A binder for this DUF4760 domain-containing protein faces a largely helical surface of mixed chemistry. Small residues leave shallow patches, larger aliphatic and aromatic side chains offer surface to bury, and the polar groups among them need hydrogen-bonding partners once water is displaced.

Target sequence: MTLQDLANTSQIAQAVLVVVSLGFIWYQLREGVRLAKSENARSLAEQAGAFNSLLIQNADLAELWYSYGRKLEQDGEIARLRYREMLVQWLIFHEYIYYQWKQKLLDDEIYRSWLADLEDVVQKHNLEVFSSGIQNVFCGDFGRHLSQLRAKVRRNAA

Starting minibinder, 66 residues: NYIYERLVEIIRSGDDDAADEVRDIVEELDDEELRALRSIARANGDSPESYAIAAAAYIELMKRRQ

The predicted pose of the binder on its target:
Amino acid sequence: MTLQDLANTSQIAQAVLVVVSLGFIWYQLREGVRLAKSENARSLAEQAGAFNSLLIQNADLAELWYSYGRKLEQDGEIARLRYREMLVQWLIFHEYIYYQWKQKLLDDEIYRSWLADLEDVVQKHNLEVFSSGIQNVFCGDFGRHLSQLRAKVRRNAA
Amino acid sequence: NYIYERLVEIIRSGDDDAADEVRDIVEELDDEELRALRSIARANGDSPESYAIAAAAYIELMKRRQ
Repeated sequence: MTLQDLANTSQIAQAVLVVVSLGFIWYQLREGVRLAKSENARSLAEQAGAFNSLLIQNADLAELWYSYGRKLEQDGEIARLRYREMLVQWLIFHEYIYYQWKQKLLDDEIYRSWLADLEDVVQKHNLEVFSSGIQNVFCGDFGRHLSQLRAKVRRNAA
Repeated sequence: NYIYERLVEIIRSGDDDAADEVRDIVEELDDEELRALRSIARANGDSPESYAIAAAAYIELMKRRQ
């Protein structure tokens, strides 16, 4: 047995330990991401539940929301303000979902379910309630995303 | 259908605890019952109550996907 044989065996042993250590670190990181995704999905459901509870407890707000802002001229200035604030809150919720998904913190299946709701909001709700334009409320990537969805919904309606 | 009509009554009552009562009932249902409730609510669905019940069922199903 030569000194070269001992050196080669030691180098192989070190390489194996490095690979095992990297594998363990990768497994820990993957498990951490899995847990964060699970907690994120639960948090989204809880926030949606809070908004739904607001509508259950307040019939006048539920009526404003589910009339999609189509009667605001008849309902007056306070009703317009309340509707706008509810719509802003719900769009901020969707903005959060969008960025969580972009950061890979939300599974595609969960995101697609929420995206379907956002498309429904864009199709049915009165986004013209933002007198200075929705771009002044939602700028950046989400603002562009909303603009693309509005264009898509208008093309499909045509 | 009995569960759907009970939830409509709770929401229409205007009780201070209505949202908590709806959540408590929905949390006791299994997944098949939740899907049926959502389907019934959507089939009846042009009232604030039917929309809220469909949303509550959907939200509970989303919680359970964890």

All structures and binding changes here are computed from predicted interfaces rather than measured.

Initially, the binder's helix 2 and the preceding loop meet target Ile56 and Gln57, while helix 4 runs past target Tyr66, Asn52, Ala45 and Trp114. Each candidate mutates the baseline, the best binder so far, and is compared with it.

## Candidate 1: Ala18Gly

For binding to the target, Ala18Gly is predicted to be very harmful. Ala18, in helix 2, hydrogen-bonds through its backbone to target Gln57, and the mutant cannot be placed reliably on the target. Glycine has the same backbone groups, so its flexibility may be the cause.

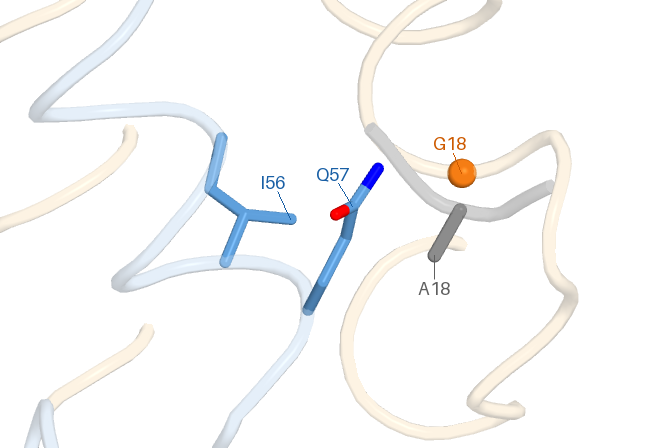
Ala18Gly, with the old side chain gray, the new residue orange, and target Ile56 and Gln57 blue. Dashes in these pictures mark polar contacts in a single prediction; the text counts only contacts that most of the models share.

## Candidate 2: Lys63Ala

The prediction for Lys63Ala is that binding is up. Lys63, in helix 4, rests against target Ala45. Alanine only grazes that residue, while binder Tyr58 gains contact with target Trp114. Removing a long, charged side chain may let the helix settle better. Ala63 joins the baseline.

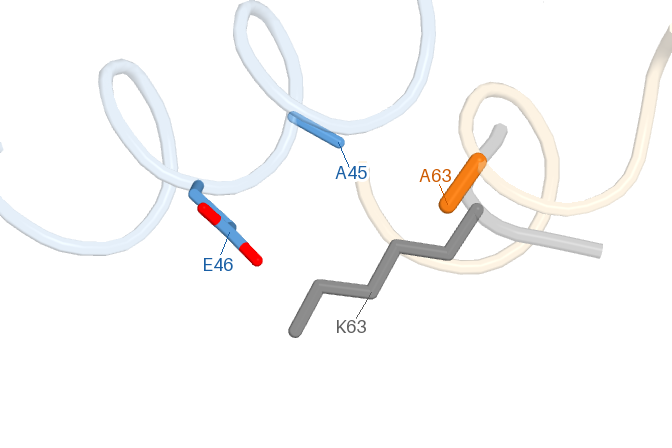
Lys63Ala beside target Ala45 and Glu46.

## Candidate 3: Ala19Leu

Predicted affinity following Ala19Leu turns out much lower. Ala19, in helix 2, nestles against target Ser53, Ile56 and Gln57, and its backbone bonds to Gln57. Leucine yields no dependable complex, which suggests that the space is too tight for it.

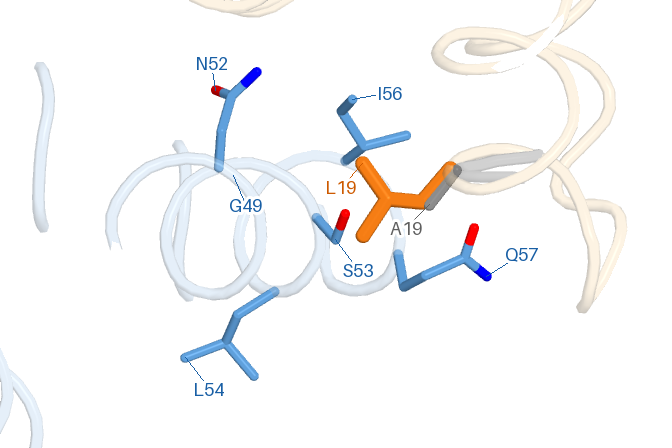
Ala19Leu laid onto the baseline pose, near target Ser53, Ile56 and Gln57.

## Candidate 4: Ala52Leu

For modelled binding, Ala52Leu is beneficial. Ala52, in helix 4, touches target Ile56 and makes a backbone hydrogen bond to target Asn52. Leucine keeps both and also reaches target Leu55 and Tyr66. Elsewhere, binder Ile59 gains contact with Asn52, and binder Ile11 leaves Ile56. Burying more nonpolar surface probably explains the gain, and Leu52 is carried forward.

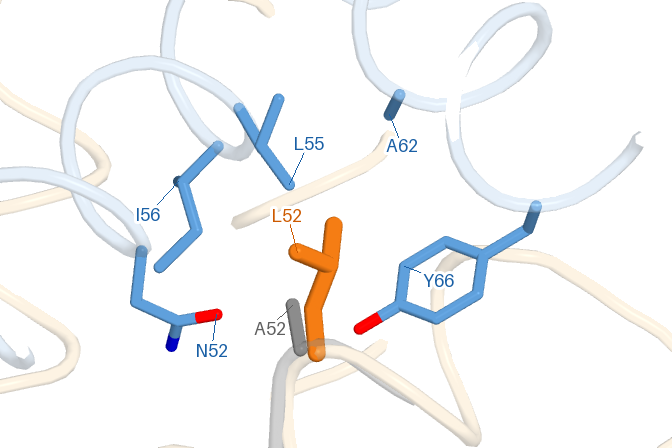
Ala52Leu among target Asn52, Leu55, Ile56 and Tyr66.

## Candidate 5: Gln66Val

With Gln66Val, computed binding is flat. The binder's last residue lies against target Ser38 and Ala41, and valine adds target Arg42. A contact at a potentially mobile chain end may be worth little, and the baseline keeps glutamine.

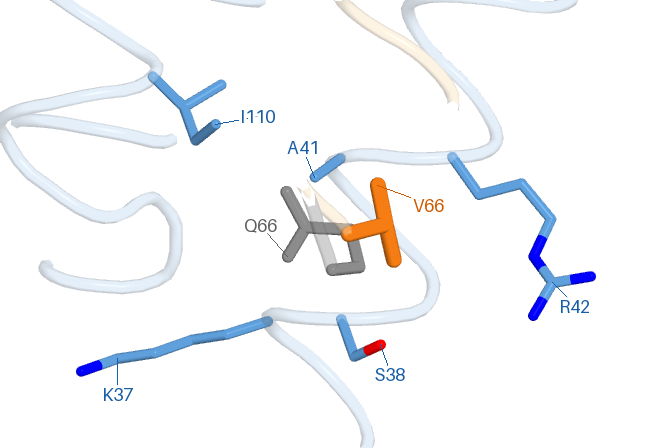
Gln66Val near target Ser38, Ala41 and Arg42.

## Candidate 6: Arg23Lys

Expected affinity following Arg23Lys is essentially unchanged. Neither side chain at this helix 2 position makes lasting contact with the target, and the positive charge is conserved. Arg23 stays.

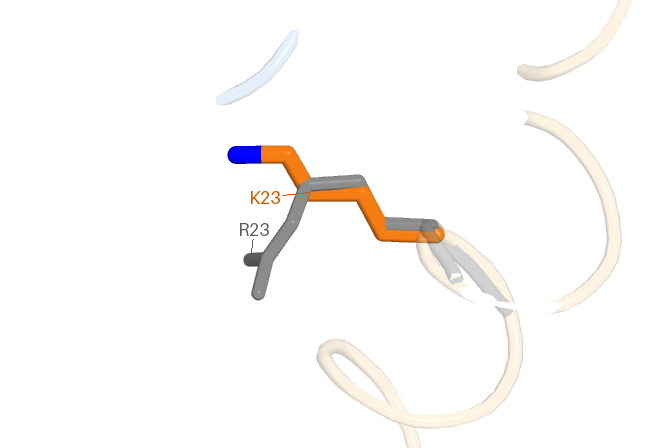
Arg23Lys, with no target residue close enough to draw.

## Candidate 7: Tyr51Arg

For predicted binding, Tyr51Arg is inconsequential. Both residues lean from helix 4 onto target Tyr66, although arginine brings its positive charge near target Lys124. The preserved packing may be enough to tolerate that repulsion. The mutation is not kept.

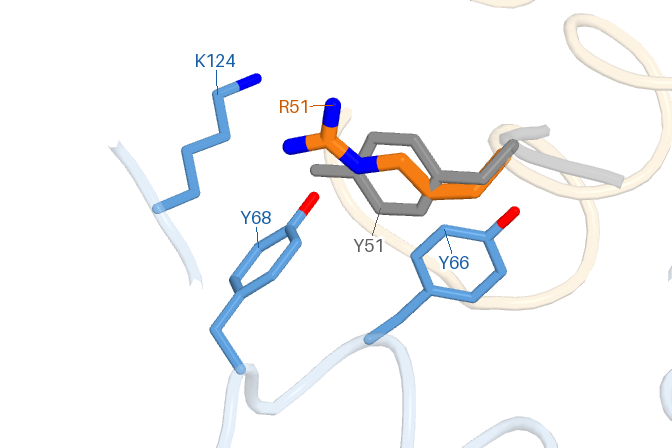
Tyr51Arg with target Tyr66, Tyr68 and Lys124.

## Candidate 8: Ala19Val

The prediction for Ala19Val is that binding is sharply down. Valine still touches target Ser53, Ile56 and Gln57, but the backbone hydrogen bonds from binder positions 15, 18 and 19 to Gln57 disappear, and binder Val22 loses Ile56. As with leucine, extra bulk seems to prevent a close approach.

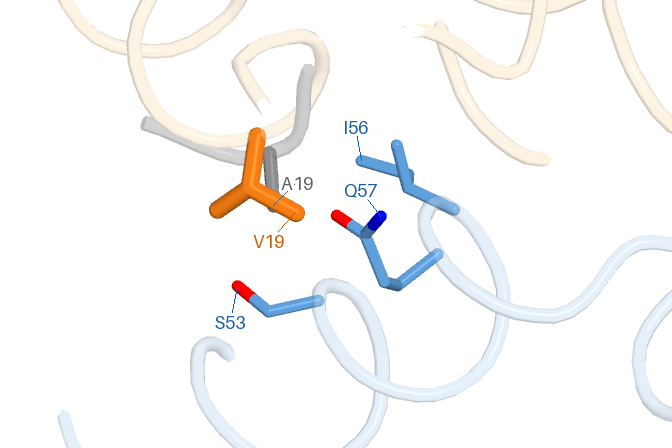
Ala19Val against target Ser53, Ile56 and Gln57.

## Candidate 9: Ala18Gly

Modelled affinity following Ala18Gly, now on the Ala52Leu/Lys63Ala baseline, turns out lower. This time the binder can be placed, but glycine merely brushes target Ile56 and Gln57 and loses the backbone bond. This again suggests that a flexible residue holds the backbone poorly in position.

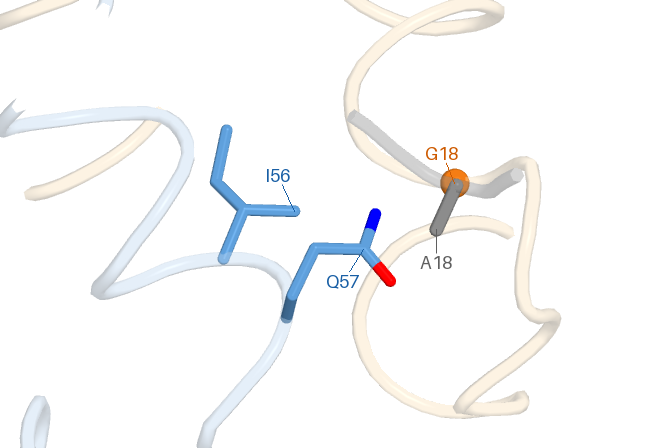
Ala18Gly beside target Ile56 and Gln57.

## Candidate 10: Ala56Thr/Tyr58Leu

For computed binding, Ala56Thr/Tyr58Leu is very harmful. In helix 4, threonine turns a marginal contact with target Asn52 into a hydrogen bond. Leucine gives up both the packing of Tyr58 against target Trp114 and its hydrogen bond to the backbone of target Ser113. Losing the aromatic ring is a plausible cause, but neither mutation is tested alone.

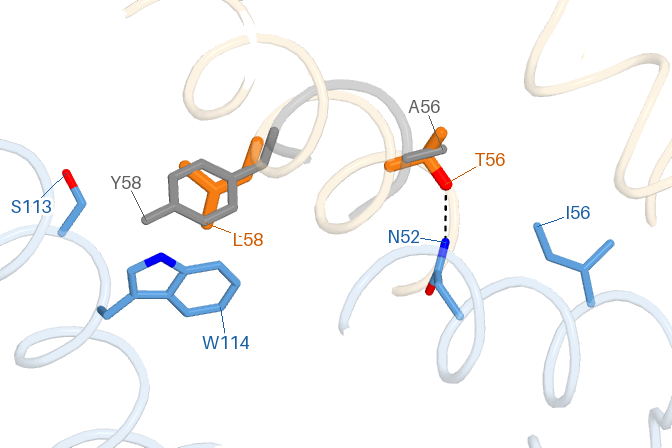
Ala56Thr/Tyr58Leu with target Asn52, Ile56, Ser113 and Trp114.

## Candidate 11: Ala63Val

With Ala63Val, predicted binding is down. Valine only skims target Arg42 and Ala45, yet binder Ile59 loses Ala45, and binder Tyr58 and Arg65 lose their hydrogen bonds to target Ser113. Since alanine also outperforms lysine, a small side chain here probably helps seat helix 4.

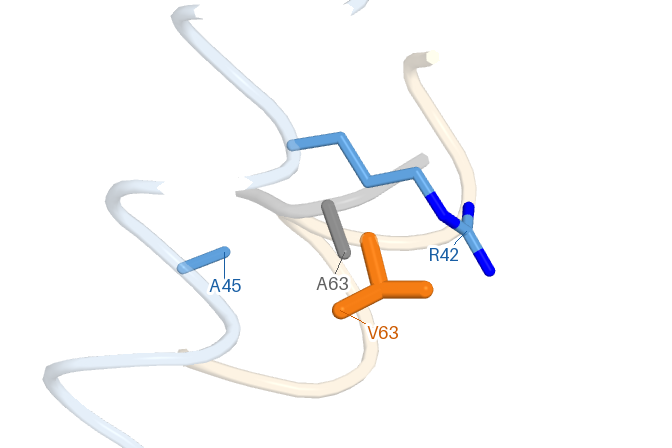
Ala63Val near target Arg42 and Ala45.

## Candidate 12: Ile59Leu/Ala63Asn

Computed affinity following Ile59Leu/Ala63Asn turns out far lower. In the baseline, Ile59 of helix 4 covers target Ala45, Ala48, Gly49 and Asn52, with Ala63 at the edge of that patch. The double mutant has no trustworthy bound arrangement. Altered branching at 59, a larger polar group at 63, or both could be responsible.

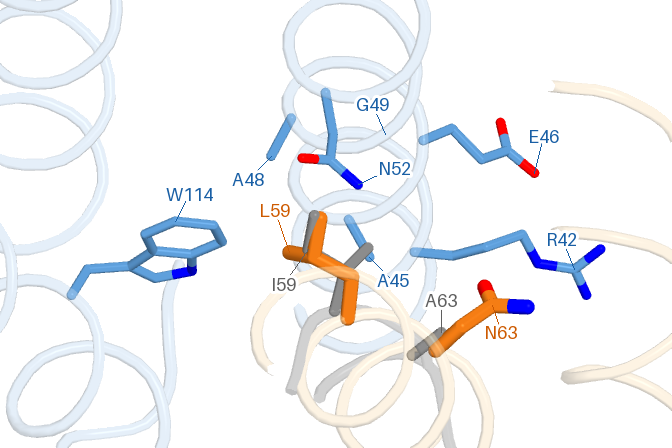
Ile59Leu/Ala63Asn with target Ala45, Ala48, Gly49 and Asn52.

## Candidate 13: Ile59Val/Gln66Lys

For binding to the target, Ile59Val/Gln66Lys is predicted to be very harmful. Valine shortens the side chain over target Ala48 and Gly49, and lysine puts a charge where glutamine meets target Ser38 and Ala41. No reliable complex emerges, so contacts cannot apportion the loss.

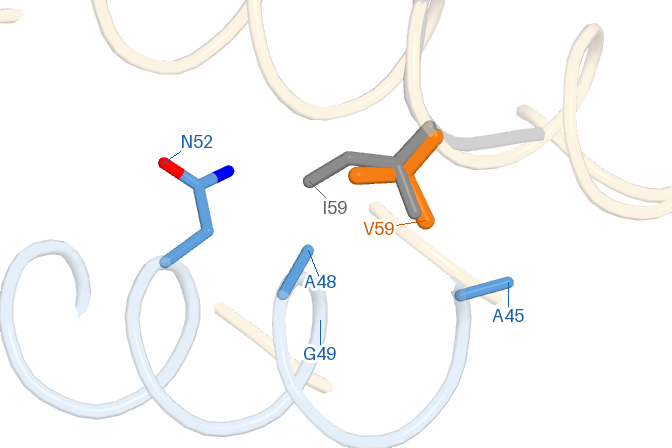
Ile59Val laid onto the baseline pose, with target Ala45, Ala48, Gly49 and Asn52.

## Candidate 14: Ala18Leu

The prediction for Ala18Leu is that binding is steeply down. Leucine retains the backbone bond to target Gln57, but neighbouring binder Ala19 no longer presses against that residue. This small change hardly explains so large a loss. Alanine may suit the position by being both compact and less flexible than glycine.

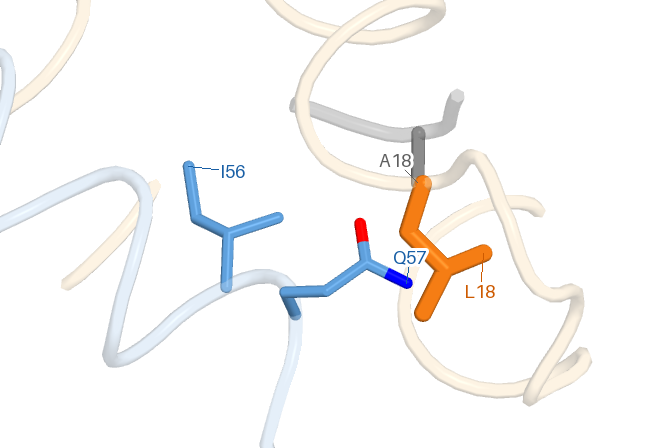
Ala18Leu beside target Ile56 and Gln57.

## Candidate 15: Met62Trp

Expected affinity following Met62Trp is much lower. Met62, in helix 4, fits against target Ile110, Ser113 and Trp114. Tryptophan keeps Ile110 but trades the others for target Ala41, Leu44 and Ala45. Binder Arg65 loses its bond to Ser113, and the bond from binder Tyr58 moves from that serine's backbone to its side chain. The rigid ring apparently cannot follow a surface that flexible methionine fits.

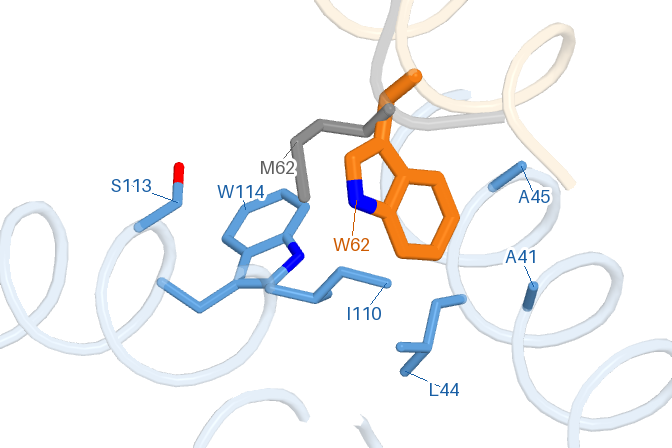
Met62Trp among target Ala41, Leu44, Ala45, Ile110, Ser113 and Trp114.

## Candidate 16: Ile59Val

For modelled binding, Ile59Val alone is very harmful. Valine still covers target Ala45, Ala48 and Gly49 but falls short of Asn52, and binder Arg65 loses its bond to target Ser113. This shallow patch seems to need isoleucine's reach, and the missing carbon could suffice to explain candidate 13.

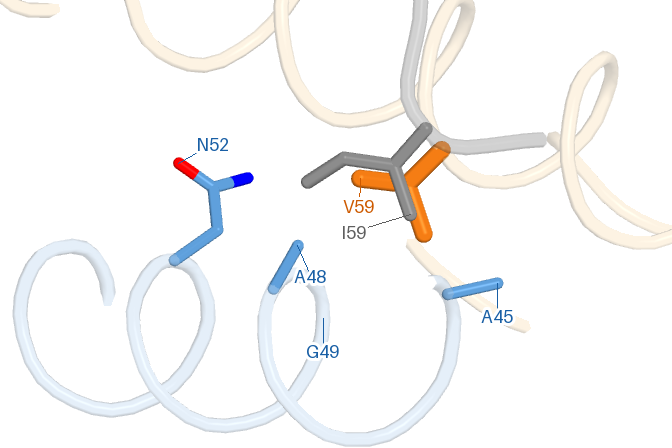
Ile59Val over target Ala45, Ala48, Gly49 and Asn52.

## Candidate 17: Glu21Gln/Tyr51His

With Glu21Gln/Tyr51His, predicted binding is up. Position 21, in helix 2, loses a negative charge but has no persistent target contact in either form. Histidine lies against target Tyr66 as tyrosine does, and binder Arg65 loses its bond to target Ser113. These contacts do not explain the gain. Both mutations enter the baseline.

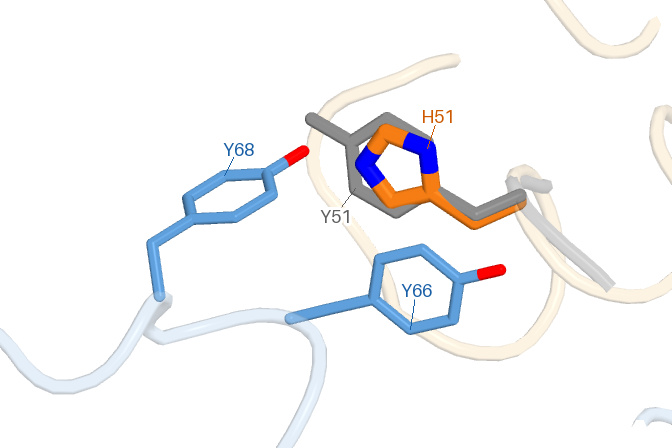
Tyr51His beside target Tyr66 and Tyr68.

## Candidate 18: His51Tyr

Computed affinity following His51Tyr turns out lower. Tyrosine maintains the contact with target Tyr66, and the bond from binder Arg65 to target Ser113 even returns. Because Gln21 remains, this reversal isolates a benefit from histidine, though its structural cause is unclear. His51 stays.

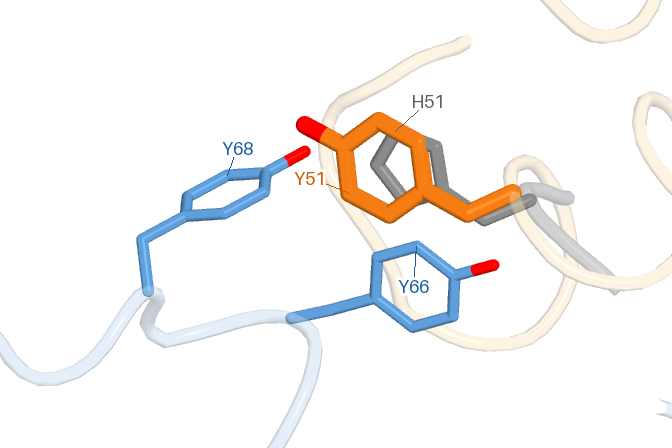
His51Tyr beside target Tyr66 and Tyr68.

## The resulting design

The best design is candidate 17, which carries Glu21Gln/Tyr51His/Ala52Leu/Lys63Ala. It is predicted to bind far better than the starting design, with a confidently modelled interface.

Final sequence: NYIYERLVEIIRSGDDDAADQVRDIVEELDDEELRALRSIARANGDSPESHLIAAAAYIELMARRQ

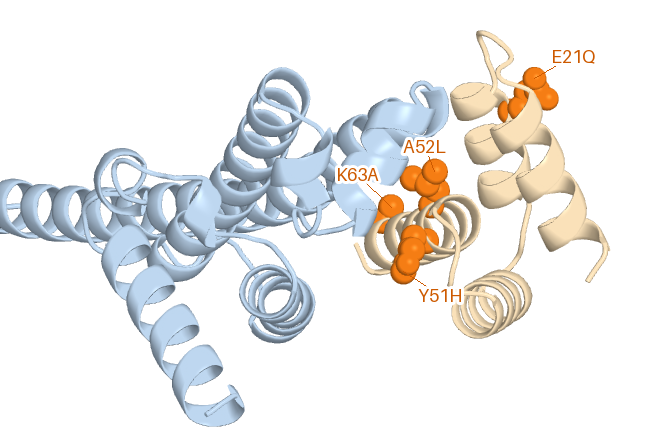
The final complex, with the target pale blue, the binder pale orange and the mutated side chains as orange spheres.

The predictions favor a binder that brings its backbone close to target Gln57, forming hydrogen bonds from Asp15, Asp16, Ala18 and Ala19, while binder Val22 rests on target Ile56. Alanine is preferred at both 18 and 19.

Along helix 4, they favor nonpolar side chains matched to each patch: Leu52 against target Leu55, Ile56 and Tyr66; Ile59 across target Ala45, Ala48, Gly49 and Asn52; and Met62 against target Ile110, Ser113 and Trp114. Histidine is the best residue tried at binder position 51 and alanine at 63, and binder Arg65 supplies a salt bridge to target Glu109. Keeping binder Tyr58 is prudent, although the evidence comes from a double mutation.

Binder positions 23 and 66 are indifferent to the single mutations tried. The changes to avoid, according to the predictions, are glycine at 18, added bulk at 18, 19 or 63, a shorter side chain at 59, and tryptophan at 62.